The target is the prephenate dehydratase domain from Mycobacterium sp., an enzyme of phenylalanine biosynthesis. Its site spans helices, strands and loops, and the binder is a nanobody. All structures and outcomes here are computed predictions rather than measurements.

Target sequence: RIAYLGPQGTFTESALLQMISGAMVPGGDADDTAVTPVPTDSTPAGLEAVRSGAADYACVPIENSIEGSVLPTLDSLAVGAPLQIFAELTLAVSFSIVVRPDHDGDVGTVAAFPVAAAQVRRWLAEHLPAAQLVPAHSNAAAAADVAGGRADAGISTALAAERYGLRSLAAGVVDEPNARTRFVLVGR

Starting nanobody: EVQLVESGGGLVQPGRSLTLSCAASGFTISRNYMGWYRQAPGKQRELVAAIVNGFTLYADSVKGRFTISRDNAKNSIYLQMNSLRPEDTALYYCAAELNFDEDIYWGQGTQVTVSS

Folding the sequences together gives this model.
């Protein structure tokens, strides 16, 4: 069992899936049927699940290009029973601009989590200057809003777009191409 | 430890103004996502306003009435709420995200009640 910060469709889940497919998980194989991802509400909850034995490993972010170190992760690792890092993976942070597969016509609304909107601001100004941004609770929620018809387009992850069956108008979009997050697999 | 402490809530008449404050500790707010959310009884928590490195985003229901701001020297954010309406009544939460993956840290909330 591997804890990760949920919900499904996040960059953390994408990192975990890549670690699984790359055989980076001790005692597992590239077949994801041997690994049970378990979403948690926070990074400290994921690490506590490892310490308590409710999970074997946790996939957590440890460094990103905005702040450097992810202080809540470092604080959680420094407190309590010792944990070890078993794997590391760095993801480039980029977004997909998604629509329903049958969408035909103009884009009047774009659902986005505020961080995502900030990271694709130049792309939106260039390609969808008249579109109105509508806040979403997460990148996955932005995709759900598009799928449910509450918005014409959304700014989301490729993983979330796939899960909701959405079509990409653009992929790999980010104003700052150096946006990165480093993830670690942590265990006892 | 990441900690967010809200203040400034209270009972106010419609049409009046209120300023909420949120003091952050355990991290530096200067380049991180900070936001205000609210939760009315029986409803899900919703984004009210957000600020990321100078970029701001507002819910449609508060545009033109609410302003989010940041004071890096005090490691705090604020929400100026003007022209308050009864439908603005809610528990208001300060929030922070320290990575791109929506790992949101919450304060305890401060109650705003707008009543005629």
């Amino acid at each position: 069992r591997i804890a990760y910060l949920g919900p499904q469709g996040t960059f953390t889940e994408s990192a975990l899936l890549q670690m699984i497919s790359g055989a980076m998980v001790p005692g597992g194989d590239a077949d994801d049927t041997a690994v049970t991802p378990v979403p948690t509400d926070s990074t400290p909850a994921g690490l506590e699940a490892v310490r308590s034995g409710a999970a074997d490993y946790a996939c957590v972010p440890i460094e990103n290009s905005i702040e450097g170190s992810v202080l809540p992760t470092l604080d959680s690792l420094a407190v309590g029973a010792p944990l070890q890092i078993f794997a590391e993976l760095t993801l480039a942070v980029s977004f997909s601009i998604v629509v329903r597969p049958d969408h035909d016509g103009d884009v009047g609304t774009v659902a986005a989590f505020p961080v995502a909107a900030a990271q694709v601001r130049r792309w939106l100004a260039e390609h969808l200057p008249a579109a109105q941004l509508v806040p979403a609770h997460s990148n996955a929620a932005a995709a759900a809003d598009v799928a449910g018809g509450r918005a014409d387009a959304g700014i989301s992850t490729a993983l979330a777009a796939e899960r909701y069956g959405l079509r990409s108008l653009a992929a790999g979009v980010v104003d700052e191409p150096n946006a990165r997050t480093r993830f670690v697999l942590v265990g006892r | 430890e990441v900690q967010l402490v809200e203040s400034g809530g209270g009972l106010v008449q419609p049409g009046r103004s209120l300023t909420l404050s949120c003091a952050a500790s355990g991290f530096t707010i200067s380049r991180n996502y900070m936001g205000w959310y609210r939760q009315a009884p029986g409803k899900q928590r919703e984004l009210v306003a957000a600020i990321v490195n100078g970029f701001t985003l507002y819910a449609d229901s508060v545009k033109g009435r609410f302003t989010i701001s940041r004071d890096n020297a005090k490691n705090s954010i604020y929400l100026q709420m003007n022209s308050l309406r009864p439908e603005d009544t809610a528990l208001y939460y300060c929030a922070a995200e320290l990575n791109f993956d929506e790992d949101i840290y919450w304060g305890q909330g401060t109650q705003v009640t707008v009543s005629s």

Residues are numbered sequentially along each chain, not by an antibody scheme. Every mutation is in the nanobody and is made on the best design so far.

## Design 1

L98F, F100I and E102G alter CDR3. Leu98 touches target Pro72, Phe100 lies against target residues including Phe11, Ile66 and Val115, and Glu102 hydrogen-bonds to target Asn139. Is the set favourable or unfavourable for predicted binding?

Favourable, and all three mutations are kept. Phe98 retains the Pro72 contact and a backbone hydrogen bond to target Asn64. Ile100 meets target Phe11, Phe95 and Val115, and its backbone bonds to Asn139, perhaps making up for the lost glutamate. The individual effects cannot be separated here.

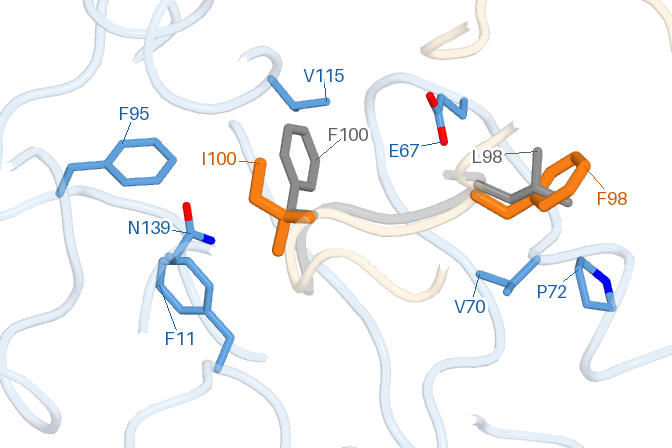
F100I and L98F near target Phe11, Pro72, Phe95 and Val115, with old side chains gray, new ones orange and target residues blue. Throughout, dashed lines are the polar contacts of just the one model drawn; only those that persist from model to model count as bonds in the text.

## Design 2

Y33F removes the hydroxyl from a CDR1 residue resting on target Phe113, Pro114 and Val115. True or false: predicted binding stays the same.

False; modelled binding improves slightly, and Phe33 is carried forward. It keeps those contacts, and its backbone hydrogen-bonds to target Glu67. This nonpolar patch may have little use for a hydroxyl.

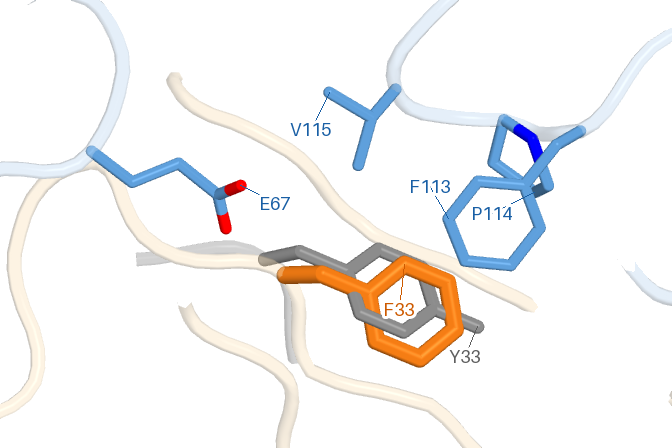
Y33F beside target Glu67, Phe113, Pro114 and Val115.

## Design 3

F33V, V52Y and I104A span all three CDRs. Phe33 covers target Phe113 to Val115, Val52 touches target Pro114, Val115 and Ala118, and Ile104 has no lasting contact. How do the mutations alter recognition of the target?

Predicted recognition improves, making this the best design so far. Val33 stays on Pro114 and Val115, Tyr52 reaches target Ala118 and Arg121, and Ala104 grazes target Pro72. A smaller residue 33 may make room for a larger residue 52, though no single mutation can be credited.

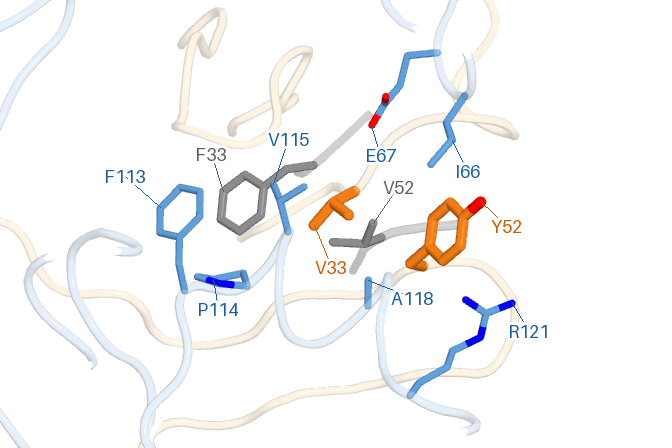
F33V and V52Y with target Pro114, Val115, Ala118 and Arg121.

## Design 4

Y52L, G54D and L57M all fall in CDR2. Tyr52 touches target Ala118 and Arg121, Gly54 makes no stable contact, and Leu57 meets target Pro114, Leu133 and Pro135. If the budget covers only predicted improvements, does this design qualify?

It does not; computed binding is flat, and the mutations are dropped. Met57 adds target Ala112 and Ala117, while Leu52 and Asp54 only brush the surface. Small gains and losses may cancel.

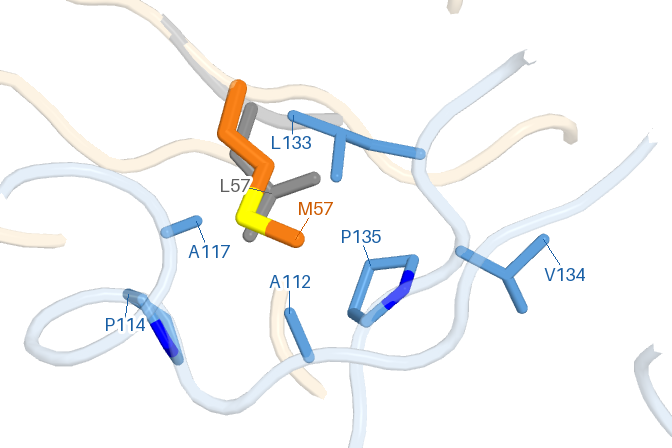
L57M among target Ala112, Pro114, Ala117, Leu133 and Pro135.

## Design 5

L57M now comes with N99T and I100V. Leu57 sits by target Pro114, Leu133 and Pro135, Asn99 touches target Pro61, and Ile100 occupies the target's hydrophobic patch of Phe11, Val93, Phe95 and Val115. Do these mutations reduce predicted affinity?

No, predicted affinity rises, and all three stay. Met57 again adds target Ala112 and Ala117, Thr99 gains target Val70, and Val100 holds the patch while losing target Gln119. Broader nonpolar contact is a plausible reason for the joint gain.

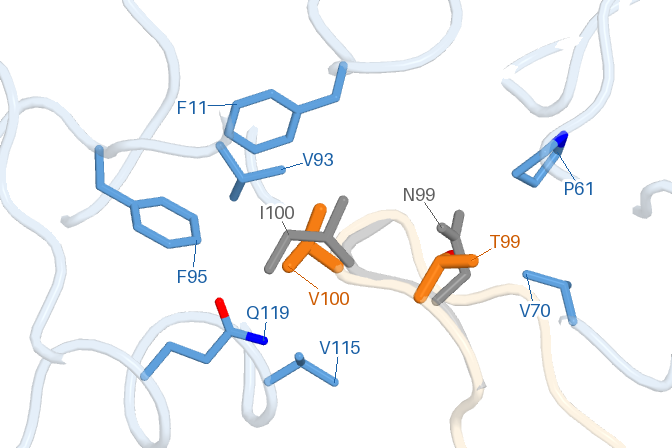
I100V and N99T with target Phe11, Pro61, Val70, Val93 and Phe95.

## Design 6

E97F replaces a CDR3 glutamate lying against target Val115. Is it favourable or unfavourable for modelled binding?

Favourable, and this becomes the best design so far. Phe97 touches target Phe113 as well as Val115. An aromatic ring probably suits these hydrophobic neighbours better than a carboxylate, which is costly to shield from water.

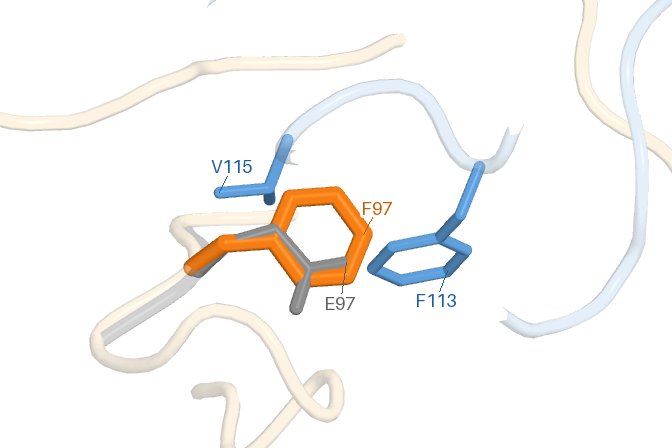
E97F next to target Phe113 and Val115.

## Design 7

N53Y, F55T and D103E come together. Asn53 skims target Arg121, Phe55 lies across target Ala117, Ala118, Arg121 and Leu133, and Asp103 in CDR3 hydrogen-bonds to target Thr43. True or false: predicted binding changes very little.

False; modelled binding deteriorates, and the set is discarded. Tyr53 finds no stable partner, and Thr55 hydrogen-bonds to Arg121 but gives up the nonpolar residues. Glu103 keeps the Thr43 bond and adds contacts, so the missing ring at 55 is a likely, though unisolated, cause.

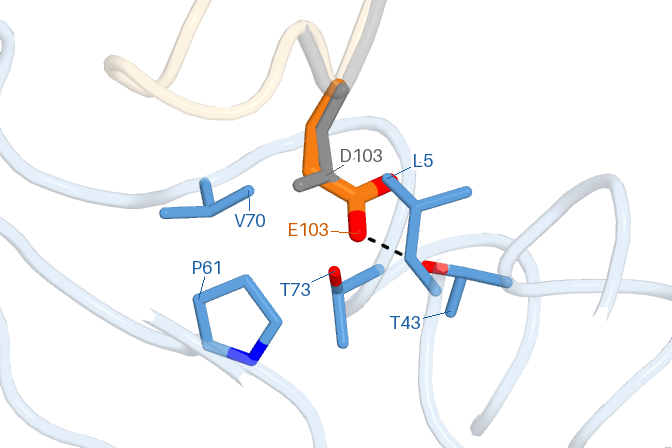
D103E with target Leu5, Thr43, Pro61 and Val70.

## Design 8

Y105L replaces a CDR3 tyrosine that touches target Leu71 and Pro72 and hydrogen-bonds to target Asp75. How does it alter recognition?

Predicted recognition is about the same, so Tyr105 stays. Leu105 makes only a glancing contact with Pro72. The tyrosine's interactions apparently add little, perhaps because water can satisfy Asp75 equally well.

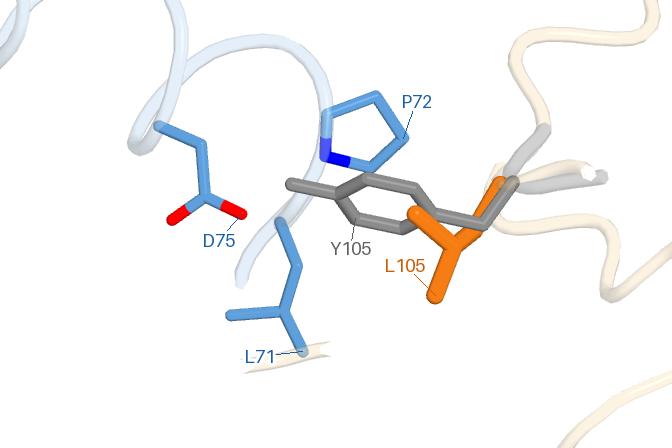
Y105L beside target Leu71, Pro72 and Asp75.

## Design 9

F98L restores the starting residue where Phe98 now rests against target Val70, Leu71 and Pro72. On a budget reserved for predicted gains, does it qualify?

It does not; computed binding goes down, and Phe98 is retained. Leu98 keeps Pro72 and the backbone bond to target Asn64 but loses Val70 and Leu71. Nanobody Val2 and Phe27 also lose Leu71. This single mutation suggests that the ring's broader coverage matters.

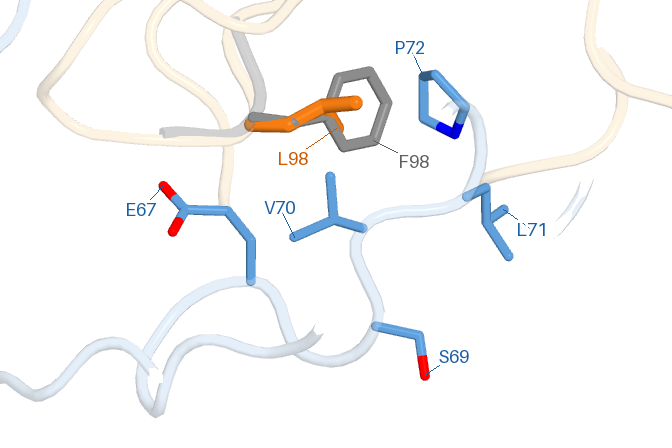
F98L against target Val70, Leu71 and Pro72.

## Design 10

V33F, G54D and V100I combine residues seen earlier. Val33 touches target Pro114 and Val115, Gly54 has no regular partner, and Val100 sits in the patch around target Phe11. Does the combination reduce predicted affinity?

Yes, predicted affinity falls, and none of it is kept. Phe33 adds target Ala118 and a backbone bond to target Glu67, Asp54 grazes target Arg121, and Ile100 trades target Val93 for Gln119. The contacts give no clear explanation, although the larger side chains may fit poorly among their current neighbours.

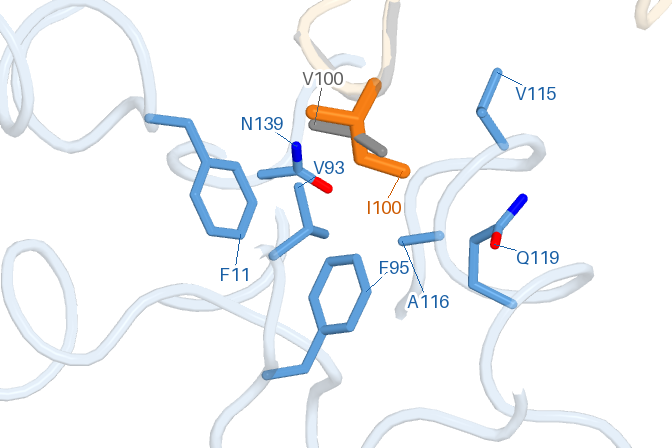
V100I among target Phe11, Val93, Phe95, Val115 and Gln119.

## Design 11

D103N removes the charge from the residue that hydrogen-bonds to target Thr43. Is this favourable or unfavourable for predicted binding?

Neither; it looks neutral, and Asp103 remains. Asn103 also bonds to Thr43, which suggests that this interaction needs no negative charge.

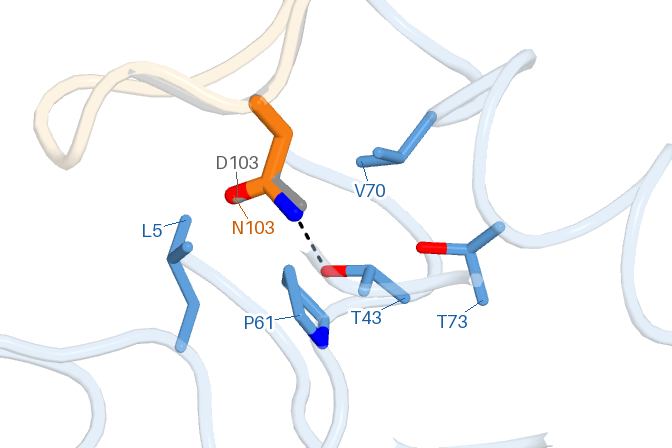
D103N near target Leu5, Thr43, Pro61 and Val70.

## Design 12

F97M, D101Y and D103F change CDR3. Phe97 touches target Phe113 and Val115, while Asp103 bonds to target Thr43. Asp101 hydrogen-bonds to the backbone of target Phe11 and Thr12, and to the Thr12 side chain. True or false: predicted binding changes very little.

False; modelled binding deteriorates sharply, and the design is rejected. The nanobody shifts on the target: Tyr101 moves to target Thr43, Phe103 to target Phe113 and His137, and Met97 meets target Phe113 and Pro114. Losing Asp101 may remove an anchor, since a small carboxylate suits backbone amides, but the other mutations could share the blame.

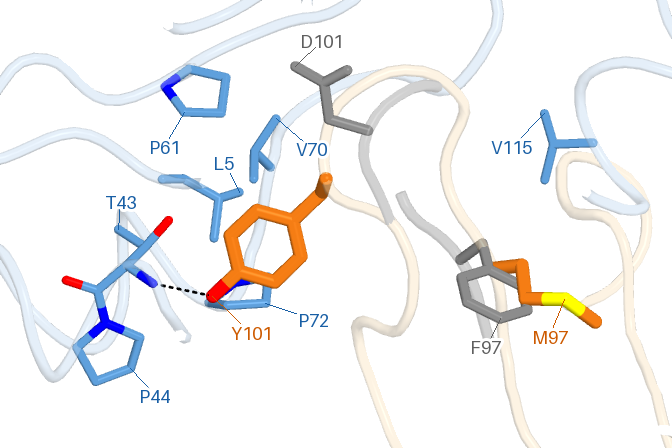
D101Y and F97M with target Leu5, Thr43, Val70, Pro72 and Val115.

## Design 13

F55L, D103L and A104M are combined. Phe55 covers target Ala117, Ala118, Arg121 and Leu133, Asp103 bonds to target Thr43, and Ala104 lightly touches target Pro72. How does recognition change?

Predicted recognition worsens greatly, so the set is dropped. Leu55 loses Arg121, Met104 makes no lasting contact, and Leu103 lies against Thr43 without a hydrogen bond. Covering that hydroxyl with a nonpolar group may be costly, as may losing the ring at 55.

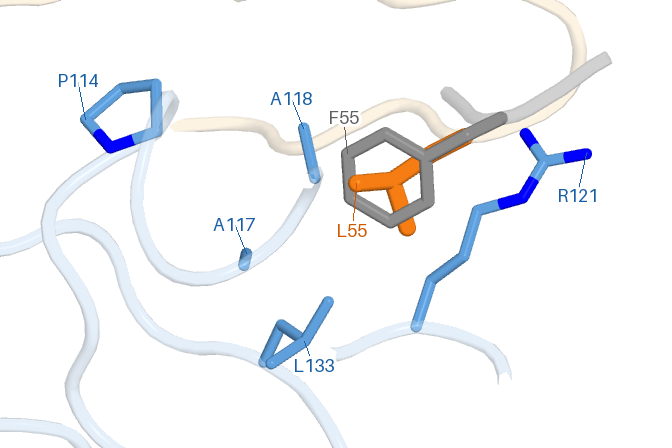
F55L beside target Ala117, Ala118, Arg121 and Leu133.

## Design 14

Y52L, T99S and A104P are made together. Tyr52 touches target Ala118 and Arg121, Thr99 meets target Pro61 and Val70, and Ala104 skims target Pro72. If only predicted improvements are funded, does this design qualify?

It does not; computed binding drops, and the best design so far stands. Leu52 only brushes Ala118, Ser99 loses Val70, and Pro104 has no stable contact. Nanobody Asp103 also loses its bond to target Thr43, possibly because the adjacent proline constrains the loop.

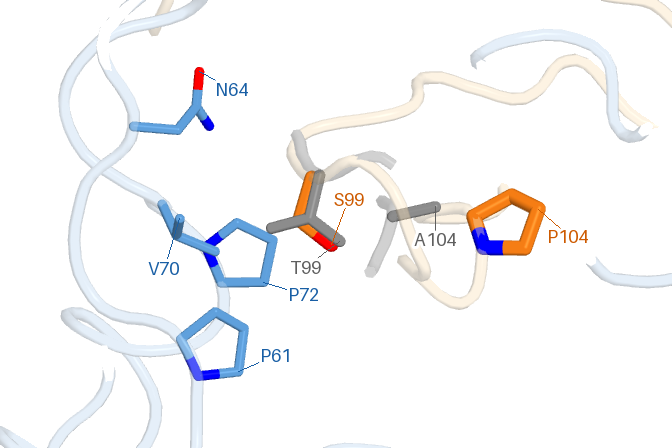
T99S and A104P with target Pro61, Asn64, Val70 and Pro72.

## Design 15

Y52L alone replaces the tyrosine lying against target Ala118 and Arg121. Does it reduce predicted affinity?

No, predicted affinity seems steady, and Tyr52 is left in place. Leu52 just reaches both target residues, so close contact here appears dispensable. This points to T99S, A104P or both as the likelier source of the loss in design 14.

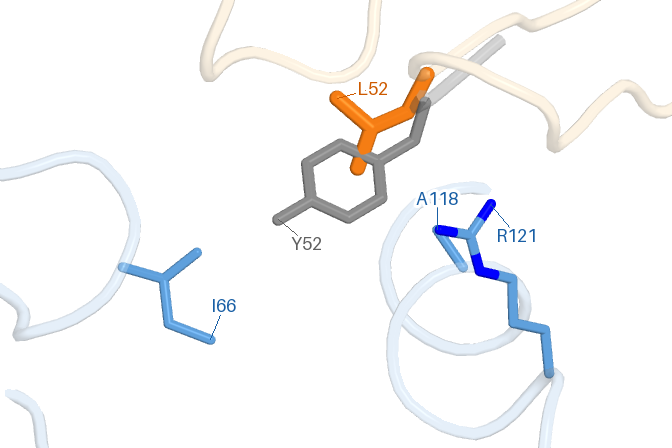
Y52L near target Ile66, Ala118 and Arg121.

## What the target wants

The best design overall is design 6, which differs from the start by Y33V, V52Y, L57M, E97F, L98F, N99T, F100V, E102G and I104A. It is predicted to bind far better than the starting nanobody, and its interface is modelled with confidence.

Final sequence: EVQLVESGGGLVQPGRSLTLSCAASGFTISRNVMGWYRQAPGKQRELVAAIYNGFTMYADSVKGRFTISRDNAKNSIYLQMNSLRPEDTALYYCAAFFTVDGDAYWGQGTQVTVSS

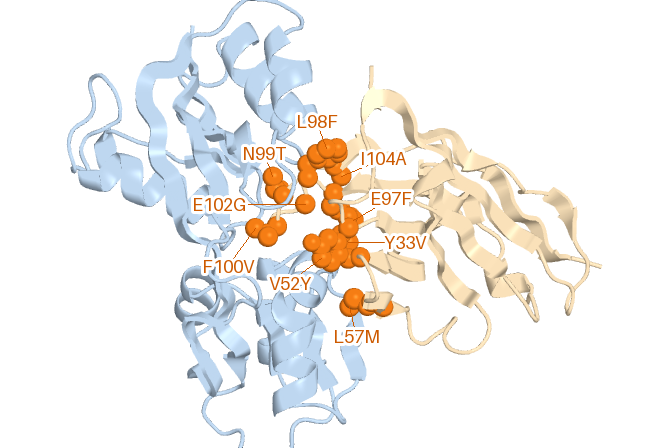
The final complex, with the target pale blue, the nanobody pale orange and side chains that differ from the start as orange spheres.

The predictions favour a CDR3 that combines hydrophobic coverage with small polar anchors. The clearest evidence supports phenylalanine at 97, against target Phe113 and Val115, and at 98, against target Val70 to Pro72. Grouped mutations give less direct support to compact valines at 33 and 100, threonine at 99, and an aromatic ring at 55 beside target Ala118 and Arg121. Methionine at 57 fits the surface around target Pro114, though its own benefit is unproven.

The favoured polar anchors are Asp101, at the backbone of target Phe11 and Thr12, and aspartate or asparagine at 103, facing target Thr43. Positions 52 and 105 each tolerate leucine. The predictions disfavour leucine at 98 and glutamate at 97, along with the combinations that remove the ring at 55, put proline at 104 or, above all, place bulky hydrophobic side chains at the polar anchors.